# Minibinder variants against a RelE/ParE family toxin

The target is a type II toxin-antitoxin system RelE/ParE family toxin from Gammaproteobacteria.

Target sequence: MCAEKTEQQEVDVYMSRRFEKYFDSLTEPEQKEVDEQIELIMDNPEIGEKKKGDLDFLRVHKFRMNNQQYLLAYSWVEQKVKIYLLSMGSHENFYDDQKRHRKADLRLIS

Starting binder sequence: SNAEFYAKAEKVRAMQERLREKVRGNPELEKMLAGIERAFERLMREYEENPNMSEEEYYEFYNFLDLLEMLLEMVEMLAEEARRAQQ

A model of the two together, with the target as the first chain:
């Protein structure tokens, strides 16, 4: 009767190879912070801003780590409890750089 | 470089063609693939309309093309998972 009661609390998370490589390059404290952000996404997959238009299955979660803004791109499949972590990145020091999101990240945020 | 961009674009186009068969019959995945295909065609049009782009603009185009490749890899993984669940 209670064989599957824990399954309702878990979400399957998949990492792209690019995400895994970036994650592995982080320090242990940074990895812990990213893990906490992944848990926030697992608890509420709608937390990231949904892209409009042709890539409306894509979401971007923003968070701060090491006094910098980071972006975590992921996708959430509606009928499956699956989250595909695609990429993440930072911009430089918040006060130094007005060019944050100047690369492909601008398209993900916009 | 321009040659590197078109080499990756050719790879991404081939991935799209291959995935059409894999997503057939799965409306959610078909919709995802169609969206990626439209974004790819728009990217190619914008790239070709900007023959004198700056290095920064080139980098933005290349990074977006790279994102589309990653999204196609995601769709492929989802399609493979769906097929294994049927067996």
């Amino acid at each position: 009767m209670c064989a599957e009661k824990t399954e309702q609390q878990e979400v399957d998370v998949y990492m792209s190879r690019r995400f895994e490589k970036y994650f592995d390059s982080l320090t242990e404290p940074e990895q812990k912070e990213v893990d906490e952000q992944i848990e926030l996404i697992m608890d509420n997959p709608e937390i990231g801003e949904k892209k409009k238009g042709d890539l409306d299955f894509l979401r971007v979660h923003k968070f701060r780590m090491n006094n910098q803004q980071y972006l975590l791109a992921y996708s959430w499949v509606e009928q499956k409890v699956k989250i595909y972590l695609l990429s993440m990145g930072s911009h430089e020091n918040f006060y130094d750089d007005q060019k944050r999101h100047r690369k492909a990240d601008l398209r993900l945020i916009s | 470089s321009n040659a590197e961009f078109y080499a990756k674009a050719e790879k991404v186009r081939a991935m799209q063609e291959r995935l059409r068969e894999k997503v057939r019959g799965n409306p959610e995945l078909e919709k995802m693939l169609a969206g990626i295909e439209r974004a790819f065609e728009r990217l190619m049009r914008e790239y070709e309309e900007n023959p004198n782009m700056s290095e920064e603009e080139y980098y933005e185009f290349y990074n977006f093309l790279d994102l589309l490749e990653m999204l196609l890899e995601m769709v492929e993984m989802l399609a493979e998972e769906a097929r294994r669940a049927q067996q």

All structures and binding effects reported here are computed predictions, not measurements.

## 1. L29F/N63D/M70N

In the predictions, L29F/N63D/M70N appears to boost binding over the starting design, and this variant becomes the current lead. On binder helix 3, Met70 rests against target Arg18, whereas Asn70 meets target Ser16 and hydrogen-bonds to the backbone of Arg17 and Arg18. Binder position 63, previously unengaged, gains a salt bridge and a backbone hydrogen bond with Arg18. On helix 2, neither Leu29 nor Phe29 makes lasting contact. An amide and a carboxylate plausibly suit this basic patch, although no swap is tested alone.

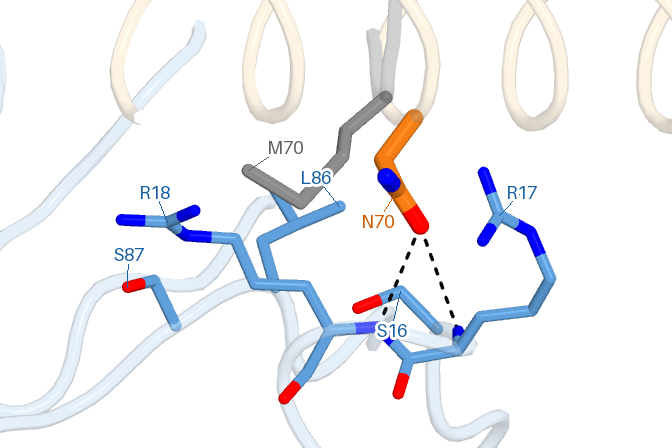
M70N beside target Ser16, Arg17 and Arg18, with the old side chain gray, the new one orange and target residues blue. Here and below, any dashes link polar atoms that lie close in one sampled model; the text goes by what most predictions agree on, which may be fewer bonds.

## 2. K31R/E60I/L71I

What K31R/E60I/L71I does to predicted binding is leave it about as is, so the current lead stays. On helix 2, Arg31 preserves the lysine's salt bridge to target Asp56. On helix 3, Glu60 only grazes target Arg102 and Lys103, while Ile60 lies against target Phe94 and Asp97. Binder Leu71 touches target Leu55, Phe57, Leu58 and Leu86, but Ile71 retains only Phe57. The swaps may be individually neutral or may offset one another.

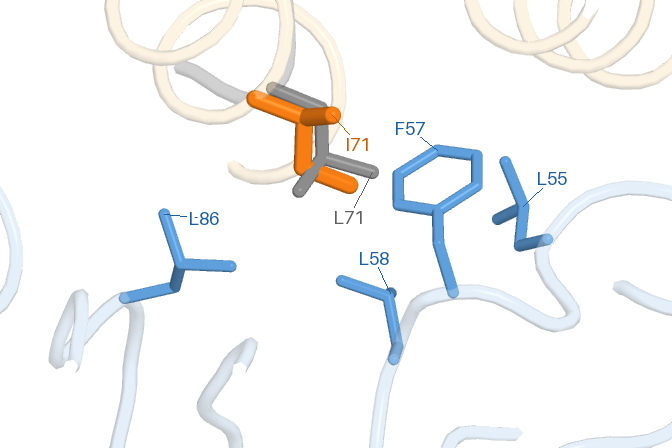
L71I with target Leu55, Phe57, Leu58 and Leu86.

## 3. L78E

It seems from the models that the L78E variant binds far less strongly than the current lead, and it is dropped. Leu78 on helix 3 covers Val77 and Tyr84 of the target's strands. Glu78 instead pairs with target Lys82, and the binder shifts, losing its Lys31 and Asp63 salt bridges. The new charge pair probably cannot replace the hydrophobic packing.

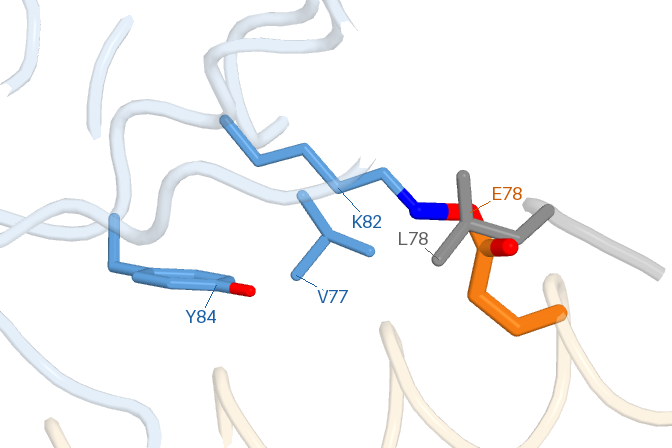
L78E with target Val77, Lys82 and Tyr84.

## 4. M32A/A39Y

The M32A/A39Y change severely hurts predicted binding and is discarded. In the current lead, Met32 and Ala39 on helix 2 sit against target Phe57 and Leu55, respectively. The variant cannot be placed reliably, so its contacts are unknown. Alanine may leave a gap, or tyrosine may crowd the target loop.

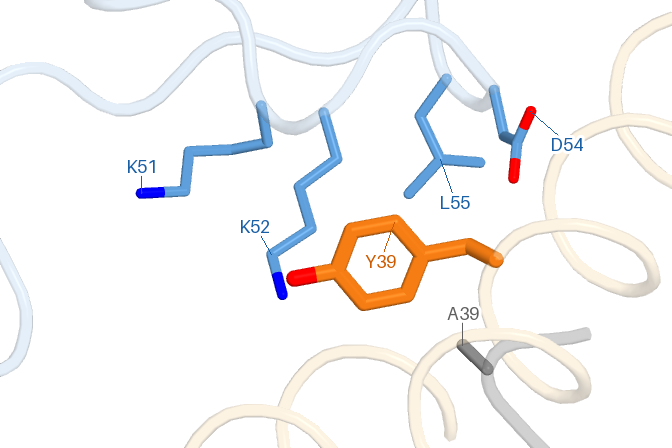
A39Y near target Lys51, Lys52, Asp54 and Leu55.

## 5. Y58F

By the calculations, Y58F appears to be neutral, and it is not adopted. Neither ring makes persistent target contact from this helix 3 position, which may be why the hydroxyl is dispensable. The salt bridge from binder Asp63 to target Arg18 and some contacts of binder Glu81 disappear without evident cost.

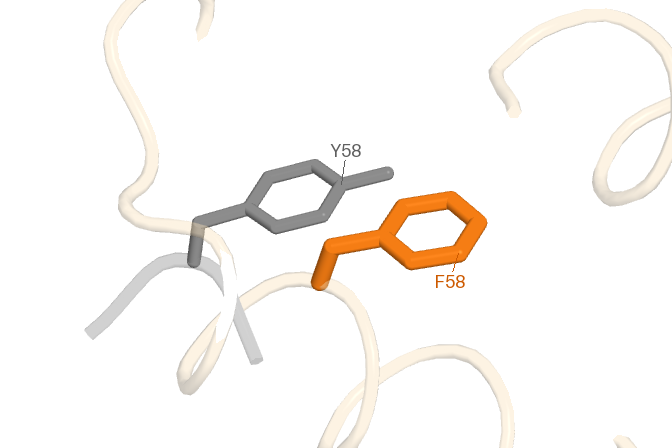
Y58F, with no target residue close enough to be drawn.

## 6. R38N/D63R/M74I

What R38N/D63R/M74I does to modelled binding is weaken it greatly, and the current lead stands. Before the swaps, Arg38 on helix 2 pairs with target Asp54, and Asp63 on helix 3 with target Arg18. Binder Met74 nestles among target Phe57, Ser75, Tyr84 and Leu86. No dependable arrangement emerges for the variant. Lost charge pairing, repulsion from Arg18 and a poorly fitting branched side chain are all possible causes.

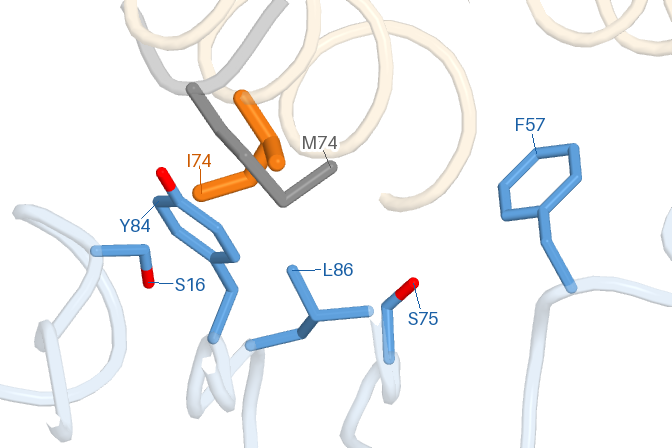
M74I among target Phe57, Ser75, Tyr84 and Leu86.

## 7. E69R

The E69R variant seems, as modelled, to bind less strongly than the current lead and is set aside. Glu69 on helix 3 only brushes target Arg17, and Arg69 puts a like charge beside that residue. Binder Asn70 also loses its hydrogen bond to the target's Arg18 backbone. Repulsion is the likely cause, suggesting that charge matters even where contact is light.

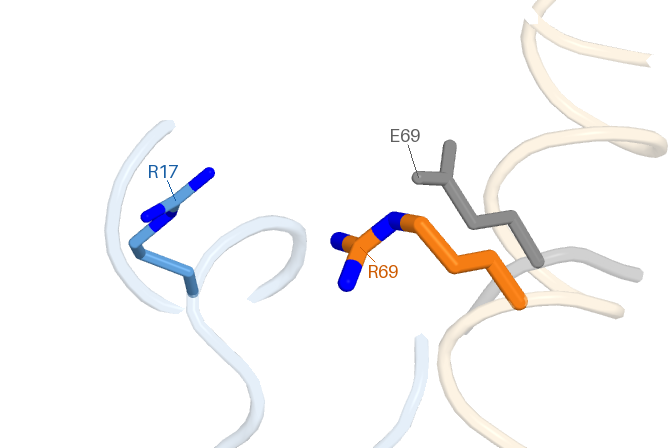
E69R beside target Arg17.

## 8. A39V

The A39V change is neutral for predicted binding and is not retained. Val39 on helix 2 keeps alanine's contact with target Leu55 and also reaches Asp54, while binder Leu71 loses touch with target Phe57. The site apparently accepts a little more bulk without benefiting from it.

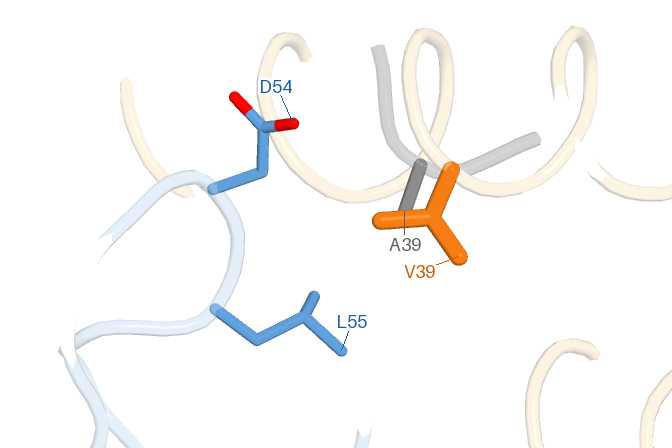
A39V with target Asp54 and Leu55.

## 9. R38Y/E46D

In the models, R38Y/E46D appears to compromise binding, so neither helix 2 swap is kept. Tyr38 still lies against target Asp54 but lacks arginine's salt bridge. Asp46, shorter than glutamate, no longer pairs with target Arg107. The binder moves, and its Arg42 and Asp63 also lose salt bridges. Poorer charge pairing probably outweighs the contacts gained elsewhere.

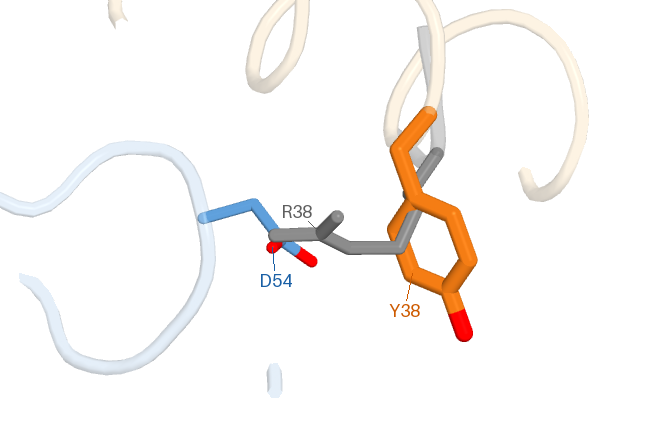
R38Y beside target Asp54.

## 10. I36L/M74L

The predicted effect of I36L/M74L is to weaken binding sharply, and the variant is dropped. On helix 2, Leu36 keeps isoleucine's contact with target Phe57 and adds Leu55. On helix 3, Leu74 holds target Tyr84 and Leu86 but gives up Phe57 and Ser75, and the binder repositions. Methionine's long, flexible chain may span this surface better, though the swaps cannot be separated.

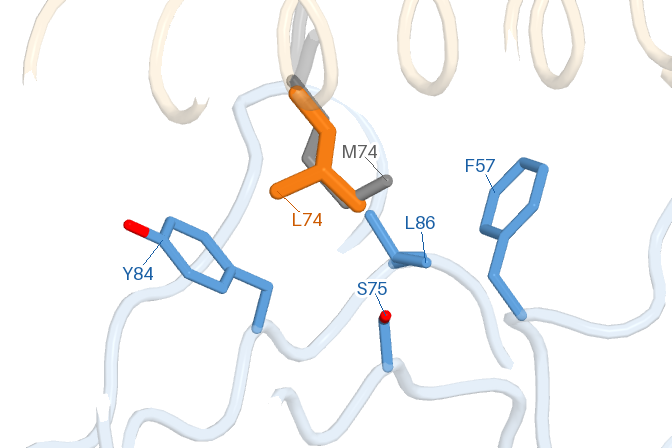
M74L among target Phe57, Ser75, Tyr84 and Leu86.

## 11. F64Y/L78E

It seems from the predictions that F64Y/L78E binds far less strongly than the current lead, which is kept. On helix 3, Phe64 contacts target Leu55, Ala104 and Arg107, while Tyr64 meets target Leu55, Leu106 and Ile109. Binder Glu78 again trades target Val77 and Tyr84 for Lys82, and the binder shifts. Since L78E alone causes a large loss, the tyrosine need not be responsible.

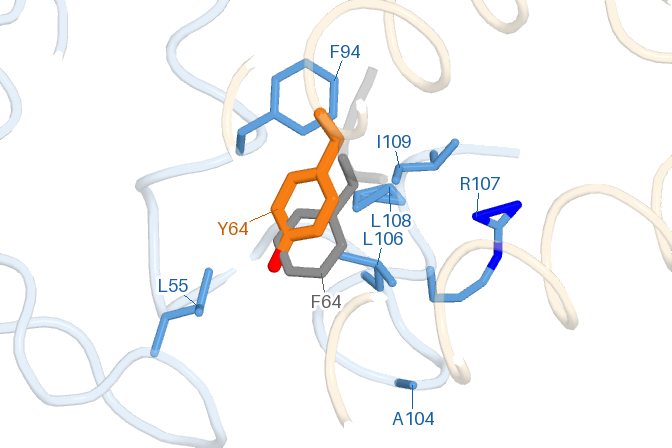
F64Y near target Leu55, Ala104, Leu106, Arg107 and Ile109.

## 12. D66E

The D66E change hurts computed binding and is rejected. Asp66 on helix 3 forms a salt bridge with target Arg18, which Glu66 scarcely contacts. As the binder moves, its Leu67, Asn70 and Glu73 also lose interactions with target Arg17 or Arg18. Charge is unchanged, so the extra methylene probably misplaces the carboxylate.

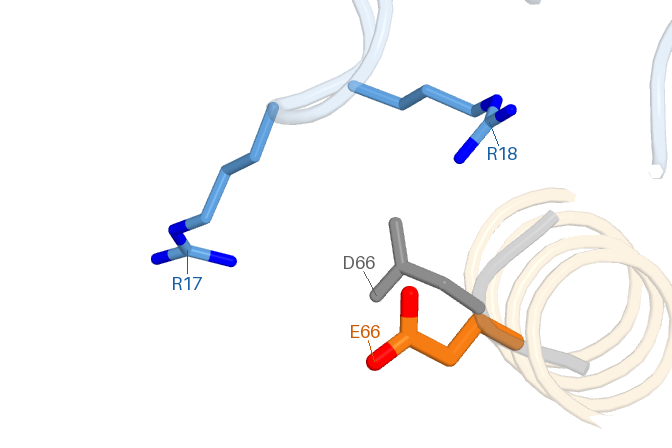
D66E with target Arg17 and Arg18.

## 13. L71I

According to the predictions, L71I appears to boost binding, and it joins the current lead. Leu71 on helix 3 touches target Leu55, Phe57, Leu58 and Leu86, whereas Ile71 here meets only Phe57, so the contacts do not explain the gain. Variant 2 includes the same swap without benefit, suggesting that K31R, E60I or both mask it there.

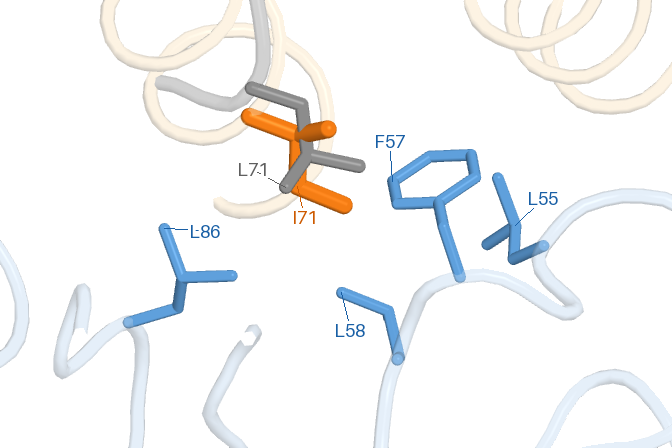
L71I among target Leu55, Phe57, Leu58 and Leu86.

## 14. G35E/I36V/F64W

What G35E/I36V/F64W does to predicted binding is weaken it drastically, and the swaps are discarded. In the current lead, Gly35 on helix 2 skims target Asp54 and Leu55, binder Ile36 leans on target Phe57, and Phe64 on helix 3 lightly touches Leu55. The variant has no trustworthy placement. Glutamate might repel Asp54, valine might cover Phe57 less well, or tryptophan might be too large.

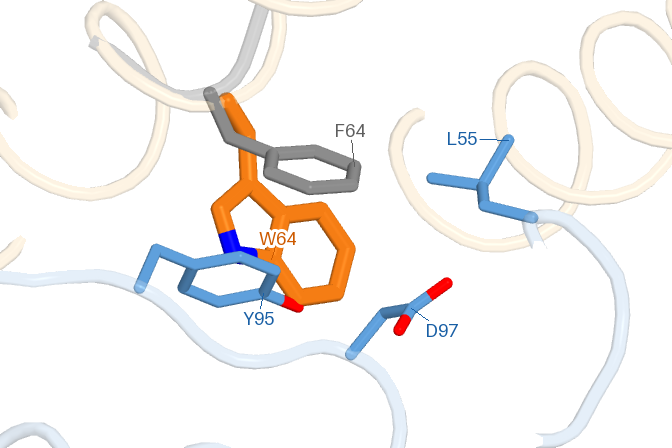
F64W near target Leu55, Tyr95 and Asp97, with the variant superimposed on the earlier design's pose.

## 15. K31H/F61E/D63L

The K31H/F61E/D63L variant is expected to bind far less strongly than the current lead and is not kept. On helix 2, both Lys31 and His31 make only marginal contact with target Asp56. On helix 3, position 61 stays unengaged, while Leu63 forfeits aspartate's salt bridge and backbone hydrogen bond with target Arg18. The binder shifts, losing further contacts along target Ser16 to Arg18. D63L is a plausible but unisolated cause.

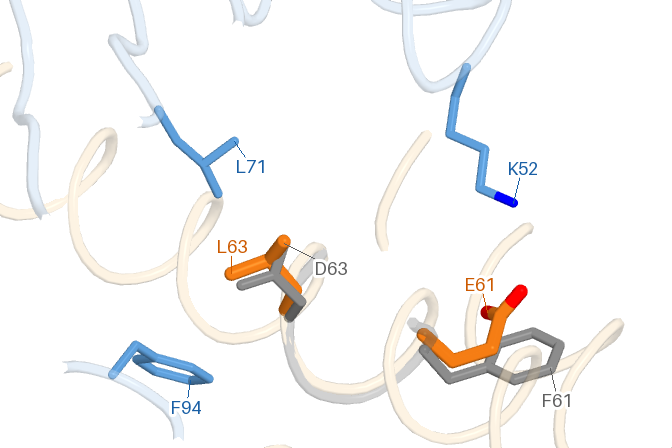
D63L and F61E with target Lys52, Leu71 and Phe94, the old binder being superimposed on the new pose.

## 16. F61K/A82E

The F61K/A82E change helps predicted binding, and both helix 3 swaps enter the current lead. Neither Phe61 nor Ala82 engages the target consistently. Glu82 forms a salt bridge with target Lys80, while Lys61 approaches the like charge of target Arg107. The new pair is the more obvious source of the gain, but neither swap is examined alone.

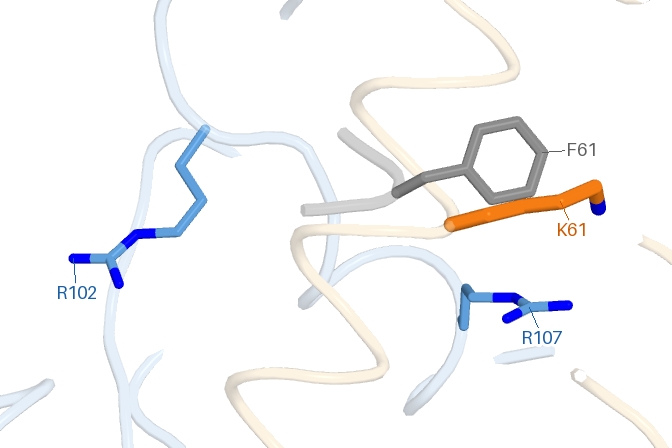
F61K near target Arg102 and Arg107.

## 17. A39L/E69N

As computed, A39L/E69N appears to compromise binding heavily, and the current lead is unchanged. Leu39 on helix 2 touches target Asp54 as well as Leu55, as the tolerated valine does. Asn69 on helix 3 loses the salt bridge that Glu69 now makes with target Arg17. Binder Asn70 exchanges its hydrogen bonds to target Arg17 and Arg18 for others, and binder Arg42 parts from Asp54. Leucine's bulk, the missing charge or both may be responsible.

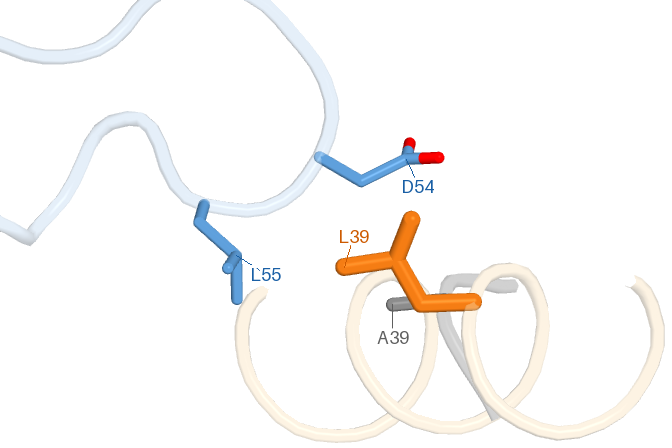
A39L with target Asp54 and Leu55.

## 18. L68F

What L68F does to modelled binding is leave it much the same, so it is not adopted. Leu68 on helix 3 grazes target Leu55, and Phe68 has no stable contact, consistent with a peripheral position. Binder Lys31 and Asp63 lose salt bridges and like charges approach elsewhere, so the contacts do not fully explain the neutral result.

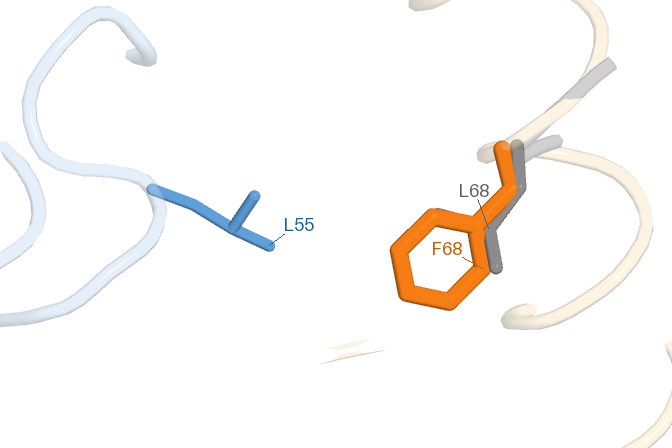
L68F near target Leu55.

## Final design

The best design is variant 16, which carries L29F/F61K/N63D/M70N/L71I/A82E. It has a confidently modelled interface and is predicted to bind far better than the starting design.

Final binder sequence: SNAEFYAKAEKVRAMQERLREKVRGNPEFEKMLAGIERAFERLMREYEENPNMSEEEYYEKYDFLDLLENILEMVEMLAEEERRAQQ

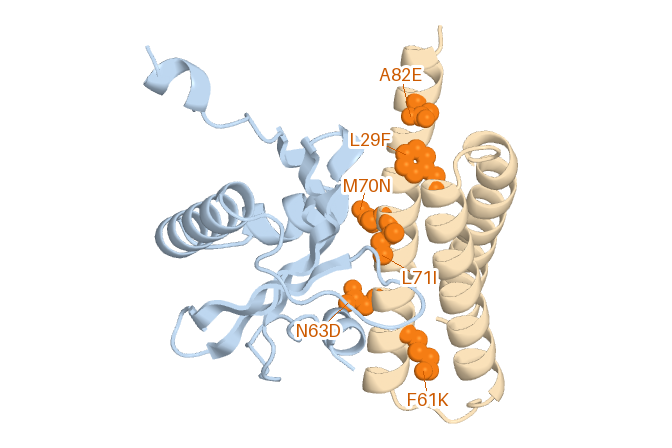
The final complex, with the target pale blue, the binder pale orange and side chains that differ from the start as orange spheres.

## What the target wants from a binder

The predictions favor a hydrophobic center built from binder helices 2 and 3. Binder Met32, Ile36 and Ile71 cover target Phe57, while binder Ala39 and Phe64 meet target Leu55. Binder Met74, Met77 and Leu78 lie on the strands around target Tyr84. Single swaps support isoleucine over leucine at binder position 71, leucine over glutamate at 78, and either alanine or valine at 39.

Around this center, the models favor complementary polar groups. Target Arg17 and Arg18 are met by binder Asp63, Asp66, Glu69 and Glu73, with binder Asn70 hydrogen-bonding to their backbone. Binder Lys31, Arg38 and Arg42 face the acidic target loop containing Asp54 and Asp56. Binder Glu46, Glu81 and Glu82 pair with target Arg107, Lys82 and Lys80, respectively.

The clearest binder swaps to avoid, by prediction, are L78E, which trades packing for charge, E69R, which brings like charges together, and D66E, which lengthens a well-placed acid. Residues larger than valine at 39, branched replacements for Met74 and removal of the complementary charge at 38 or 63 also fare poorly, though only combined swaps support those cautions.